The target is a nuclear transport factor 2 family protein from Amycolatopsis.

Target sequence: MPAADAAHAYIDALLSHDASAVPLAADAHRVENGLPTGSSGADIRWQLENGPQYRVIDAIRDVTVTTDGDQADAHYLLDAGVLGVDLATTEITEHFDVRGGEIHYIEATITPVF

Starting nanobody, numbered sequentially along the chain: QVQLQESGGGLVQAGGSLRLSCAVSGIPFPPEIMYWYRQAPGKQRELVAIISLRGVTIYADSAKGRFTISRDNTKNTVYLQMDNLKPEDTAVYYCNADLLLRFYWGQGTQVTVSS

Folding the sequences together gives this model.
Amino acid sequence: MPAADAAHAYIDALLSHDASAVPLAADAHRVENGLPTGSSGADIRWQLENGPQYRVIDAIRDVTVTTDGDQADAHYLLDAGVLGVDLATTEITEHFDVRGGEIHYIEATITPVF
Amino acid sequence: QVQLQESGGGLVQAGGSLRLSCAVSGIPFPPEIMYWYRQAPGKQRELVAIISLRGVTIYADSAKGRFTISRDNTKNTVYLQMDNLKPEDTAVYYCNADLLLRFYWGQGTQVTVSS
């Protein structure tokens, strides 16, 4: 899977909670704001499908993805809400290391939008 | 690391009041969304109230008109003022925070309302 398509598949799963199309390698790992938050492809897939923190996501906006070979860099806004009420927005800068058509590394910087 | 500590629970007579506090520590900035949940014996944990960083509030029907959620972002503390308490409000009350797309839970504080 091309790096841009892999990045979009991951971002789509944040909202759909269906990670079946996300090309996660078995050894994939994820770091968010410097903290290790995903230890394997299976762990990250399970979190995308079942994590309660993703169930509050209402919308993903202003997605841009750029690529350089096997790497993709995404920027987007993520709106969170409950019961149809918007409560928060965050800005995501996210790097994907995609080798052999599979995601091996994800690094995110997550910043509140005031 | 990130810790949520509830306090202010206890035993109170029906019609009385309690103020619960949840102090959040180990964070780089105030959590975007703060929640109060409660769980009575033998029941599912249920939402009580929500407050956003900007002060937008949501209440469960059982809490409307009696409970008030508020926050002090300078102290990283959220409060639940509970007035006109009823025996049905007896539960363990849990604080929950959404910070950078991760949920953090406190250990809970017991509220017991006697008739």

All structures and binding changes here are computational predictions, not lab measurements.

## Mutant 1: R54H and L101P

R54H with L101P appears to compromise predicted binding severely. R54 in CDR2 has no steady contact in the parent, while L101 in CDR3 packs against the target's L78 and I110. The mutant cannot be placed reliably on the target. Proline shortens the hydrophobic reach and restricts the backbone, making it the likelier cause. The starting design remains the parent.

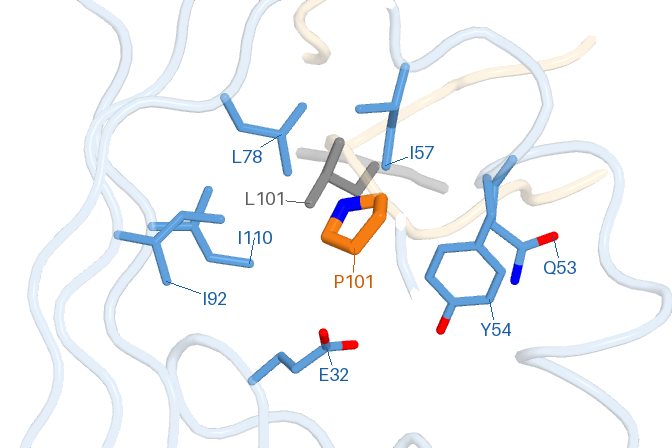
L101P near the target's L78, I92 and I110, with the old side chain gray, the new one orange and target residues blue. Only one of the repeated predictions is pictured each time, with dashes for its possible hydrogen bonds; the description keeps to bonds found in a majority of the models.

## Mutant 2: L100K and R102H

Relative to the parent, L100K with R102H sharply lowers predicted affinity. In the parent's CDR3, L100 rests on the target's I110 and R102 on its T37. No convincing complex emerges for the mutant, which is dropped. Lysine may put charge against a hydrophobic surface, and histidine may be too short to replace arginine.

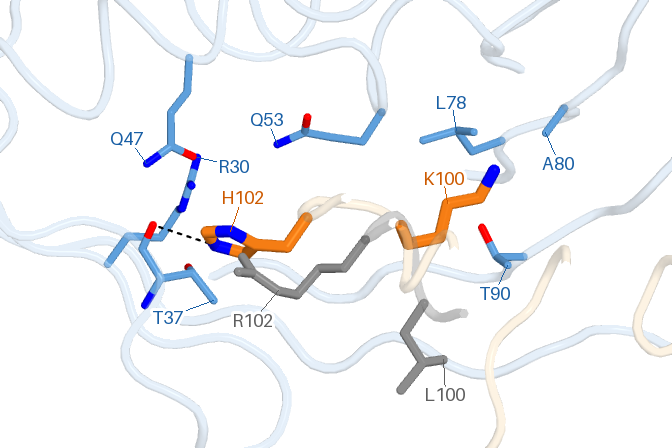
L100K and R102H near the target's R30, T37, Q47 and L78.

## Mutant 3: F29K and L53S

F29K with L53S counts as a loss for predicted binding. In CDR1, K29 still lies against the target's P112, as F29 does. In CDR2, S53 gives up the leucine's contact with the target's F114. A small polar side chain probably covers that ring poorly, though the lysine may also contribute. Neither is kept.

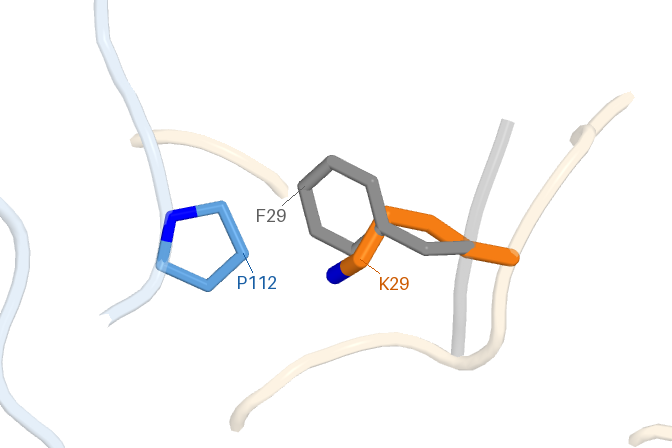
F29K beside the target's P112.

## Mutant 4: Y35F and S52Y

The model's reading of Y35F with S52Y is a large loss in affinity. In the parent, Y35 at the end of CDR1 only grazes the target's V56 and V82, and S52 in CDR2 sits against its L87. The mutant has no dependable pose and is discarded. Y35F removes just a hydroxyl, so crowding by the much larger Y52 seems more likely.

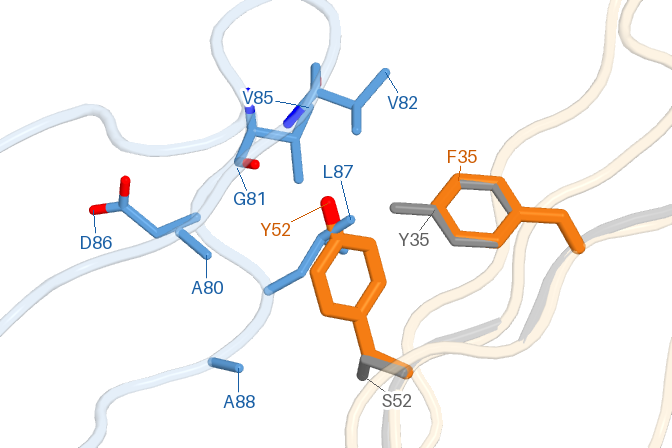
S52Y and Y35F near the target's V82, L87 and A88, with the mutant laid onto the parent's pose.

## Mutant 5: I50L and F103I

With I50L and F103I, computed affinity decreases steeply. The parent's I50 in CDR2 meets the target's V82, and F103 in CDR3 lies on the target's helical P52 and Q53. The mutant's position is unresolved. Both replacements stay hydrophobic, which suggests that shape matters at one or both sites. The parent stands.

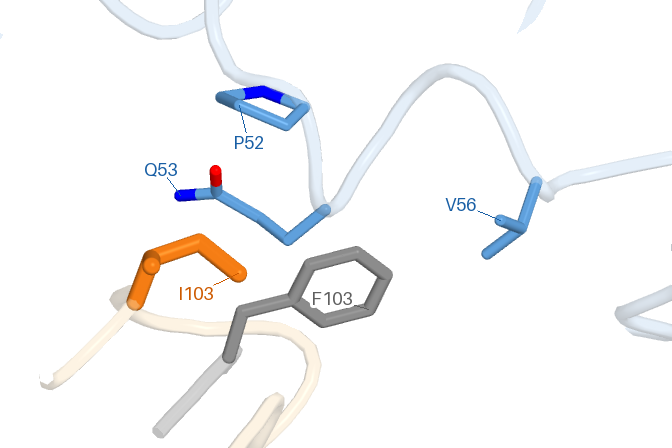
F103I near the target's P52, Q53 and V56.

## Mutant 6: F29Y and L53V

Adding F29Y and L53V should make binding tighter, according to the model. Y29 retains the contact with the target's P112, and V53 that with its F114. Elsewhere, the binder's S52 gains a hydrogen bond to the backbone of the target's L87, and the binder's L100 reaches the target's T111. The pair may let the loops seat better. This mutant becomes the parent.

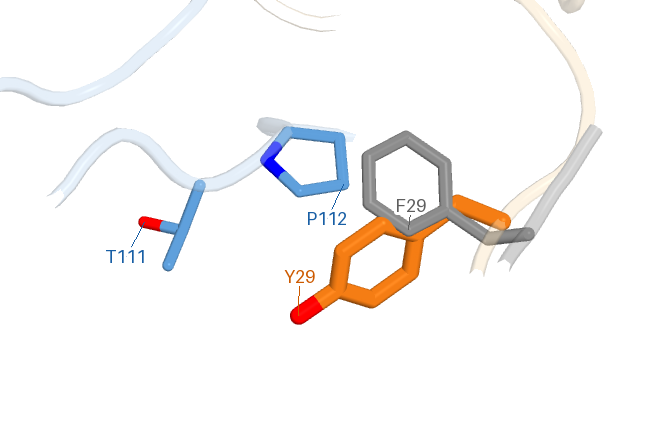
F29Y beside the target's T111 and P112.

## Mutant 7: Y29F and R54S

Y29F with R54S appears to do heavy damage to modelled binding. F29 still touches the target's P112, but S54 loses the hydrogen bond that the parent's R54 makes to the backbone of target L87. The binder's S52 loses its bond there too, and its E32 and L100 leave the target's T90 and T111 respectively. Weaker CDR2 anchoring is a plausible cause, although the reversion at 29 may share the blame. Both are dropped.

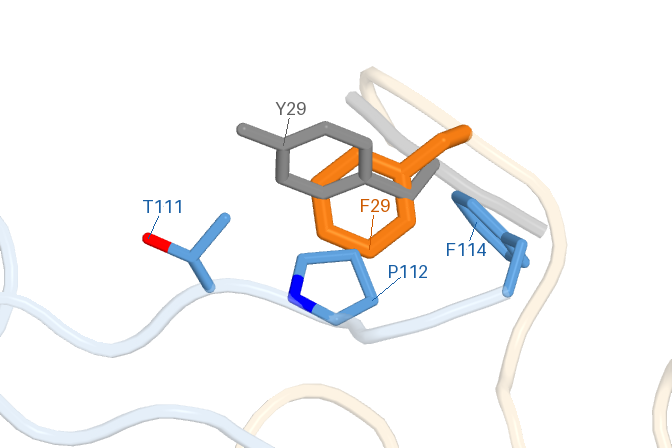
Y29F near the target's T111, P112 and F114.

## Mutant 8: V53F and I58Y

Against the parent, V53F with I58Y greatly lowers predicted affinity. F53 stays on the target's F114. In CDR2, I58 covers the target's V82, V85 and L87, whereas Y58 keeps V82 and trades the others for L83. The binder's E32 gains target P112, but its L100 loses target T111. The rings may be too bulky for these sites, and the parent is retained.

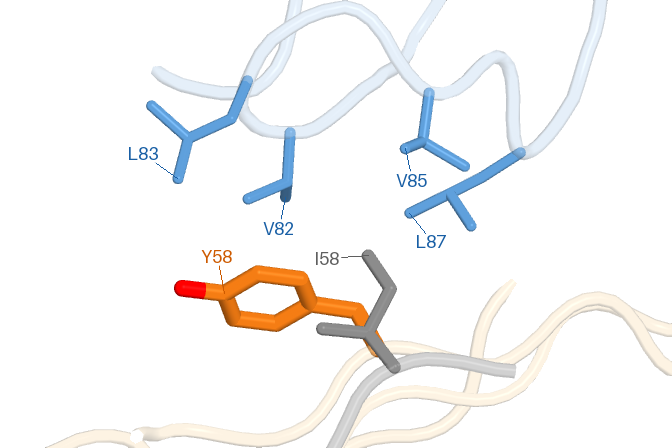
I58Y among the target's V82, L83, V85 and L87.

## Mutant 9: I50M and L100V

I50M with L100V rates as a major loss for predicted binding. The parent's I50 contacts the target's V82, and its L100 spans the target's I110 and T111. The mutant yields no trustworthy pose and is set aside. As with I50L, replacing the beta-branched isoleucine may spoil the fit, but neither mutant changes position 50 alone.

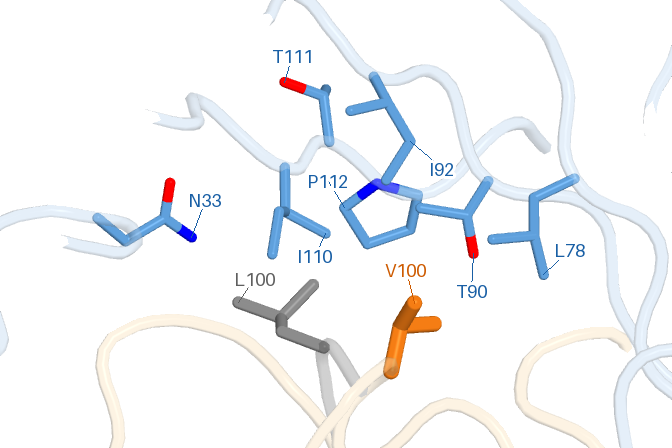
L100V near the target's N33, I110 and T111.

## Mutant 10: Y29I and L100M

The prediction for Y29I with L100M is a loss in affinity. I29 maintains contact with the target's P112. M100 holds the target's I110 but exchanges T111 for N33, and the binder's E32 comes off the target's T90. An aromatic face may suit the proline better than isoleucine does, though the contacts do not settle this. The parent is unchanged.

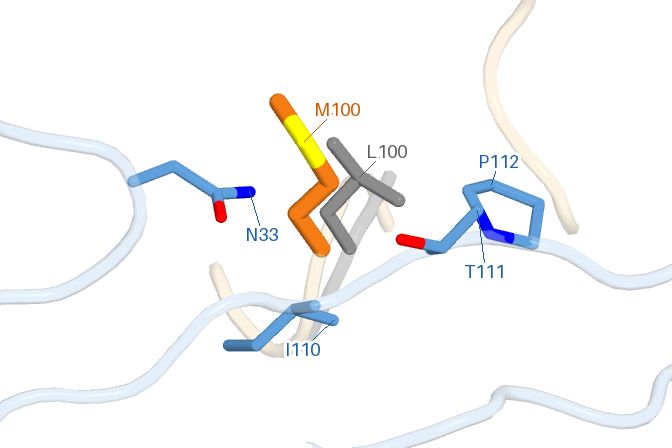
L100M near the target's N33, I110 and T111.

## Mutant 11: Y29W and R102Y

The computed affinity of the Y29W and R102Y mutant falls far below the parent's. W29 adds the target's N33 to P112, and Y102 stays on its T37, but the pose shifts. The binder's L100 moves from target I110 and T111 to A80 and T90, its L101 gains target E32, and its own E32 loses target T90. The larger rings may force a poorer register, and neither is kept.

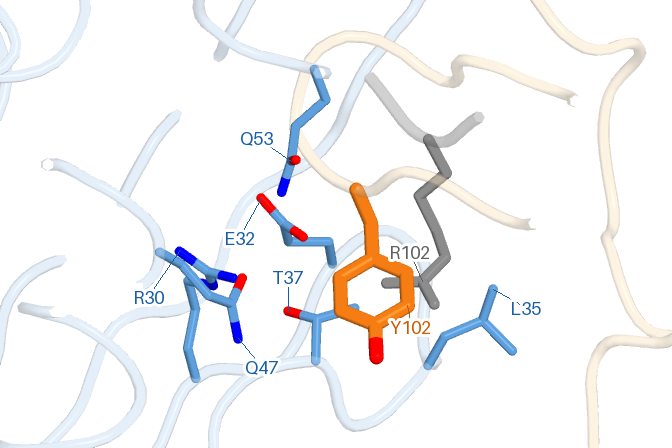
R102Y near the target's R30, T37 and Q47.

## Mutant 12: E32I and V56I

E32I and V56I together are expected to tighten binding. In CDR1, E32 lies on the target's A88 and T90, while I32 lies on T90 and P112. In CDR2, I56 keeps the valine's contact with target L87. The pose shifts: the binder's P28 gains target N33 and L35, and its Y29 gains N33, while its L100 leaves target I110 and T111 and its L101 leaves L78. Removing a charge from this largely nonpolar patch plausibly helps, though V56I may contribute. This is the new parent.

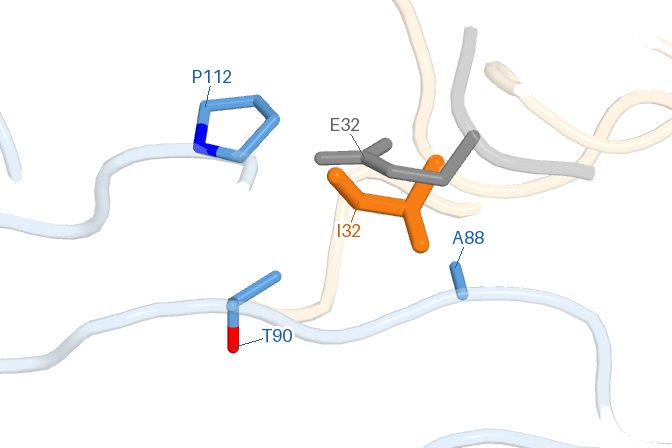
E32I near the target's A88, T90 and P112.

## Mutant 13: I58V and D98L

I58V with D98L appears to weaken modelled binding greatly. V58 keeps the target's V85 but loses L87. In CDR3, D98 contacts the target's Q53, whereas L98 only brushes its V56. The binder's I32 and L100 gain contacts, but its P28 and Y29 release target N33, and P28 also loses L35. Valine may be too short to bridge the hydrophobic strand. The mutant is not carried forward.

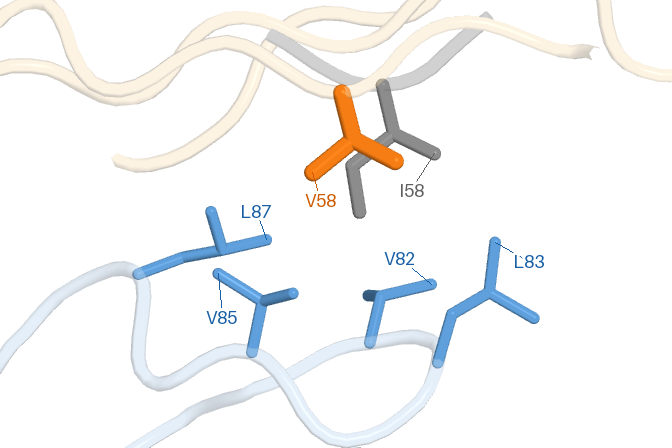
I58V near the target's V82, V85 and L87.

## Mutant 14: I32F and F103Q

Compared with the parent, I32F with F103Q cuts predicted affinity sharply. F32 spreads from the target's T90 and P112 onto I110 and T111, while the binder's Y29 loses I110 and P112 and its P28 loses target L35. Q103 still meets the target's P52 and Q53, but without an aromatic face. F32 may be displacing its neighbors, so its wider footprint need not help. Both are discarded.

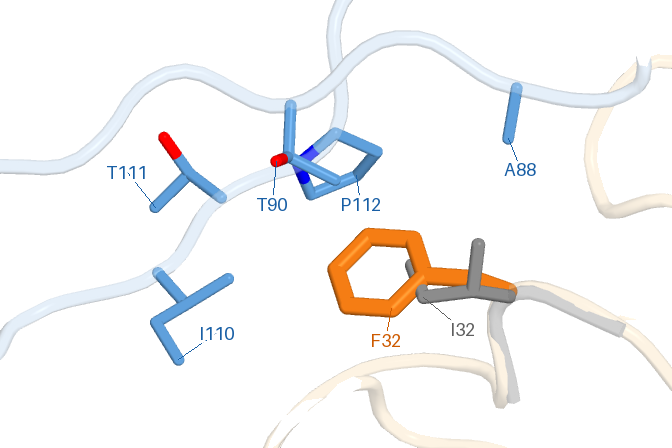
I32F near the target's T90, I110, T111 and P112.

## Mutant 15: D98L, L99G and L100G

D98L, L99G and L100G together count as a win for predicted binding. In CDR3, L98 only skims the target's Q53 and V56, where D98 packs on Q53, and position 99 has no steady contact either way. L100 rests on target I57, L78 and T90, while G100 just grazes target E32, N33 and I110.

In CDR1, Y29 trades the target's I110 for T111, P30 gains F114 and I32 gains A88, although P28 loses L35 and I33 loses V56. A slimmer, more flexible CDR3 may let CDR1 settle. D98L also occurs in mutant 13, so it does not guarantee a gain. All three pass into the new parent.

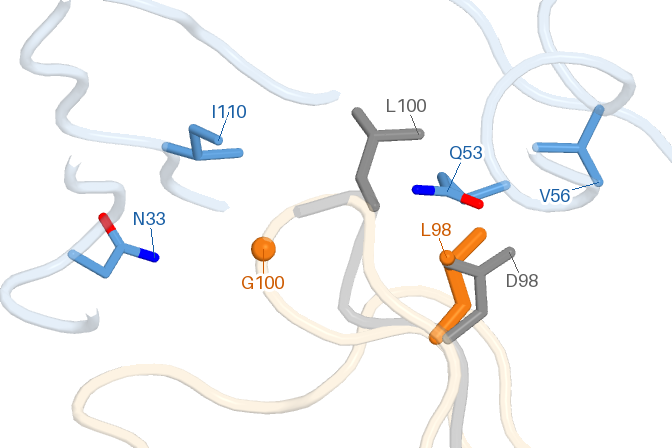
L100G and D98L near the target's N33, Q53, V56 and I110, with the old binder laid onto the new pose.

## Mutant 16: P28R, Y35S and V53R

For P28R, Y35S and V53R, the model points to a loss in affinity. R28 retains the target's N33, and R53 its P112 and F114. S35 loses the tyrosine's light touch on target V56 and V82. The binder's I58 gains V82, but its P30 leaves target F114. Charge beside that ring or a looser CDR1 could be responsible. The parent stays.

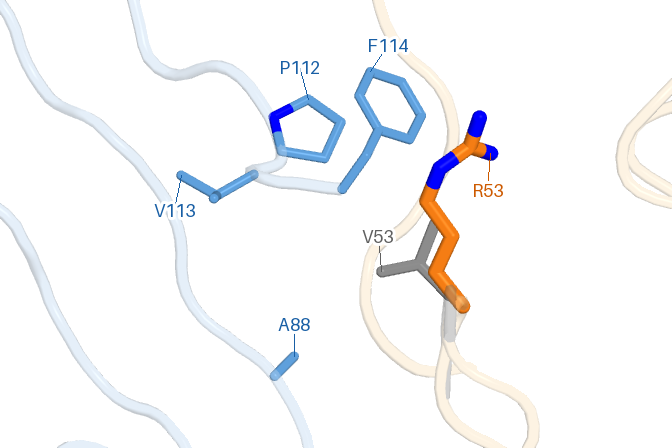
V53R near the target's P112, V113 and F114.

## Mutant 17: S52Y and F103L

Predicted affinity decreases drastically with S52Y and F103L. The parent's S52 both packs against the target's L87 and hydrogen-bonds to its backbone, while F103 covers the target's P52 and Q53. As in mutant 4, a design with Y52 has no reliable pose, suggesting there is little room here. Losing the ring at 103 may add to the cost. Neither is retained.

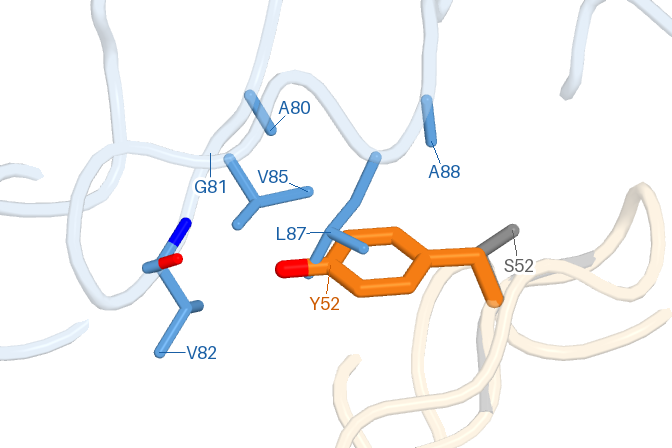
S52Y near the target's V85, L87 and A88, with the mutant laid onto the parent's pose.

## Mutant 18: P30V, I56L and F103Q

Adding P30V, I56L and F103Q is expected to make binding weaker. V30 keeps the target's F114 and L56 its L87, but Q103 holds only Q53 and lets go of P52. The binder's P28 loses target N33, and its Y29 loses T111 and P112. Proline at 30 may help hold CDR1 in shape. The parent is kept.

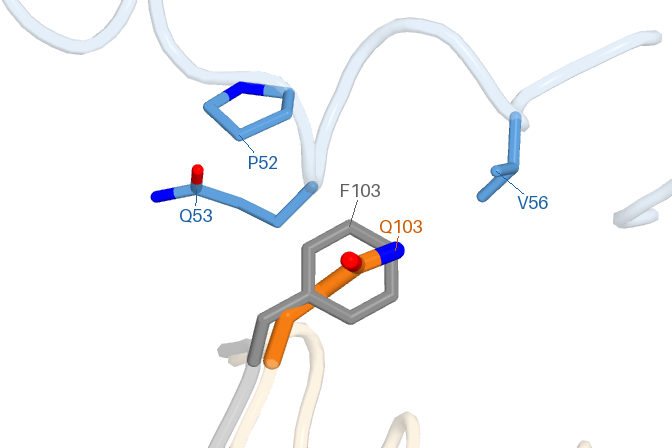
F103Q near the target's P52, Q53 and V56.

## What the target wants

The best design is mutant 15, carrying F29Y, E32I, L53V, V56I, D98L, L99G and L100G. It has a confidently modelled interface and is predicted to bind far better than the starting nanobody.

Final sequence: QVQLQESGGGLVQAGGSLRLSCAVSGIPYPPIIMYWYRQAPGKQRELVAIISVRGITIYADSAKGRFTISRDNTKNTVYLQMDNLKPEDTAVYYCNALGGLRFYWGQGTQVTVSS

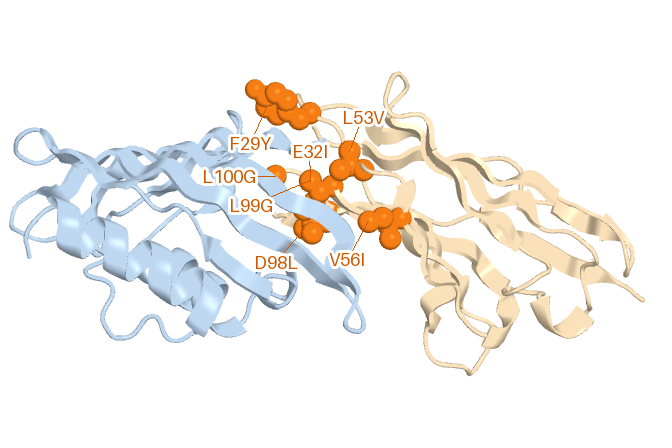
The final complex, with the target pale blue, the binder pale orange and side chains that differ from the start as orange spheres.

The predictions favor a mostly hydrophobic binder with closely fitted side chains, though every preference is inferred from combined substitutions. Around the target's T90, P112 and F114, they favor tyrosine at binder position 29, proline at 30, and medium or small aliphatic residues at 32 and 53. Along the target's V82, V85 and L87, they favor isoleucines at 50, 56 and 58, with a small serine at 52 bonding to the backbone. R54, which ends up against target F114, is worth retaining.

In CDR3, the favored arrangement has glycines at 99 and 100, L101 on the target's L78 and I110, and aromatic F103 on its P52 and Q53. The binder's R102 hydrogen-bonds to the target's Q47 and T37 backbone, despite the like charge of target R30 nearby.

The predictions argue against added rings at 32, 52, 53 and 58, a shorter side chain at 58, proline at 101, and replacing I50, R102 or F103.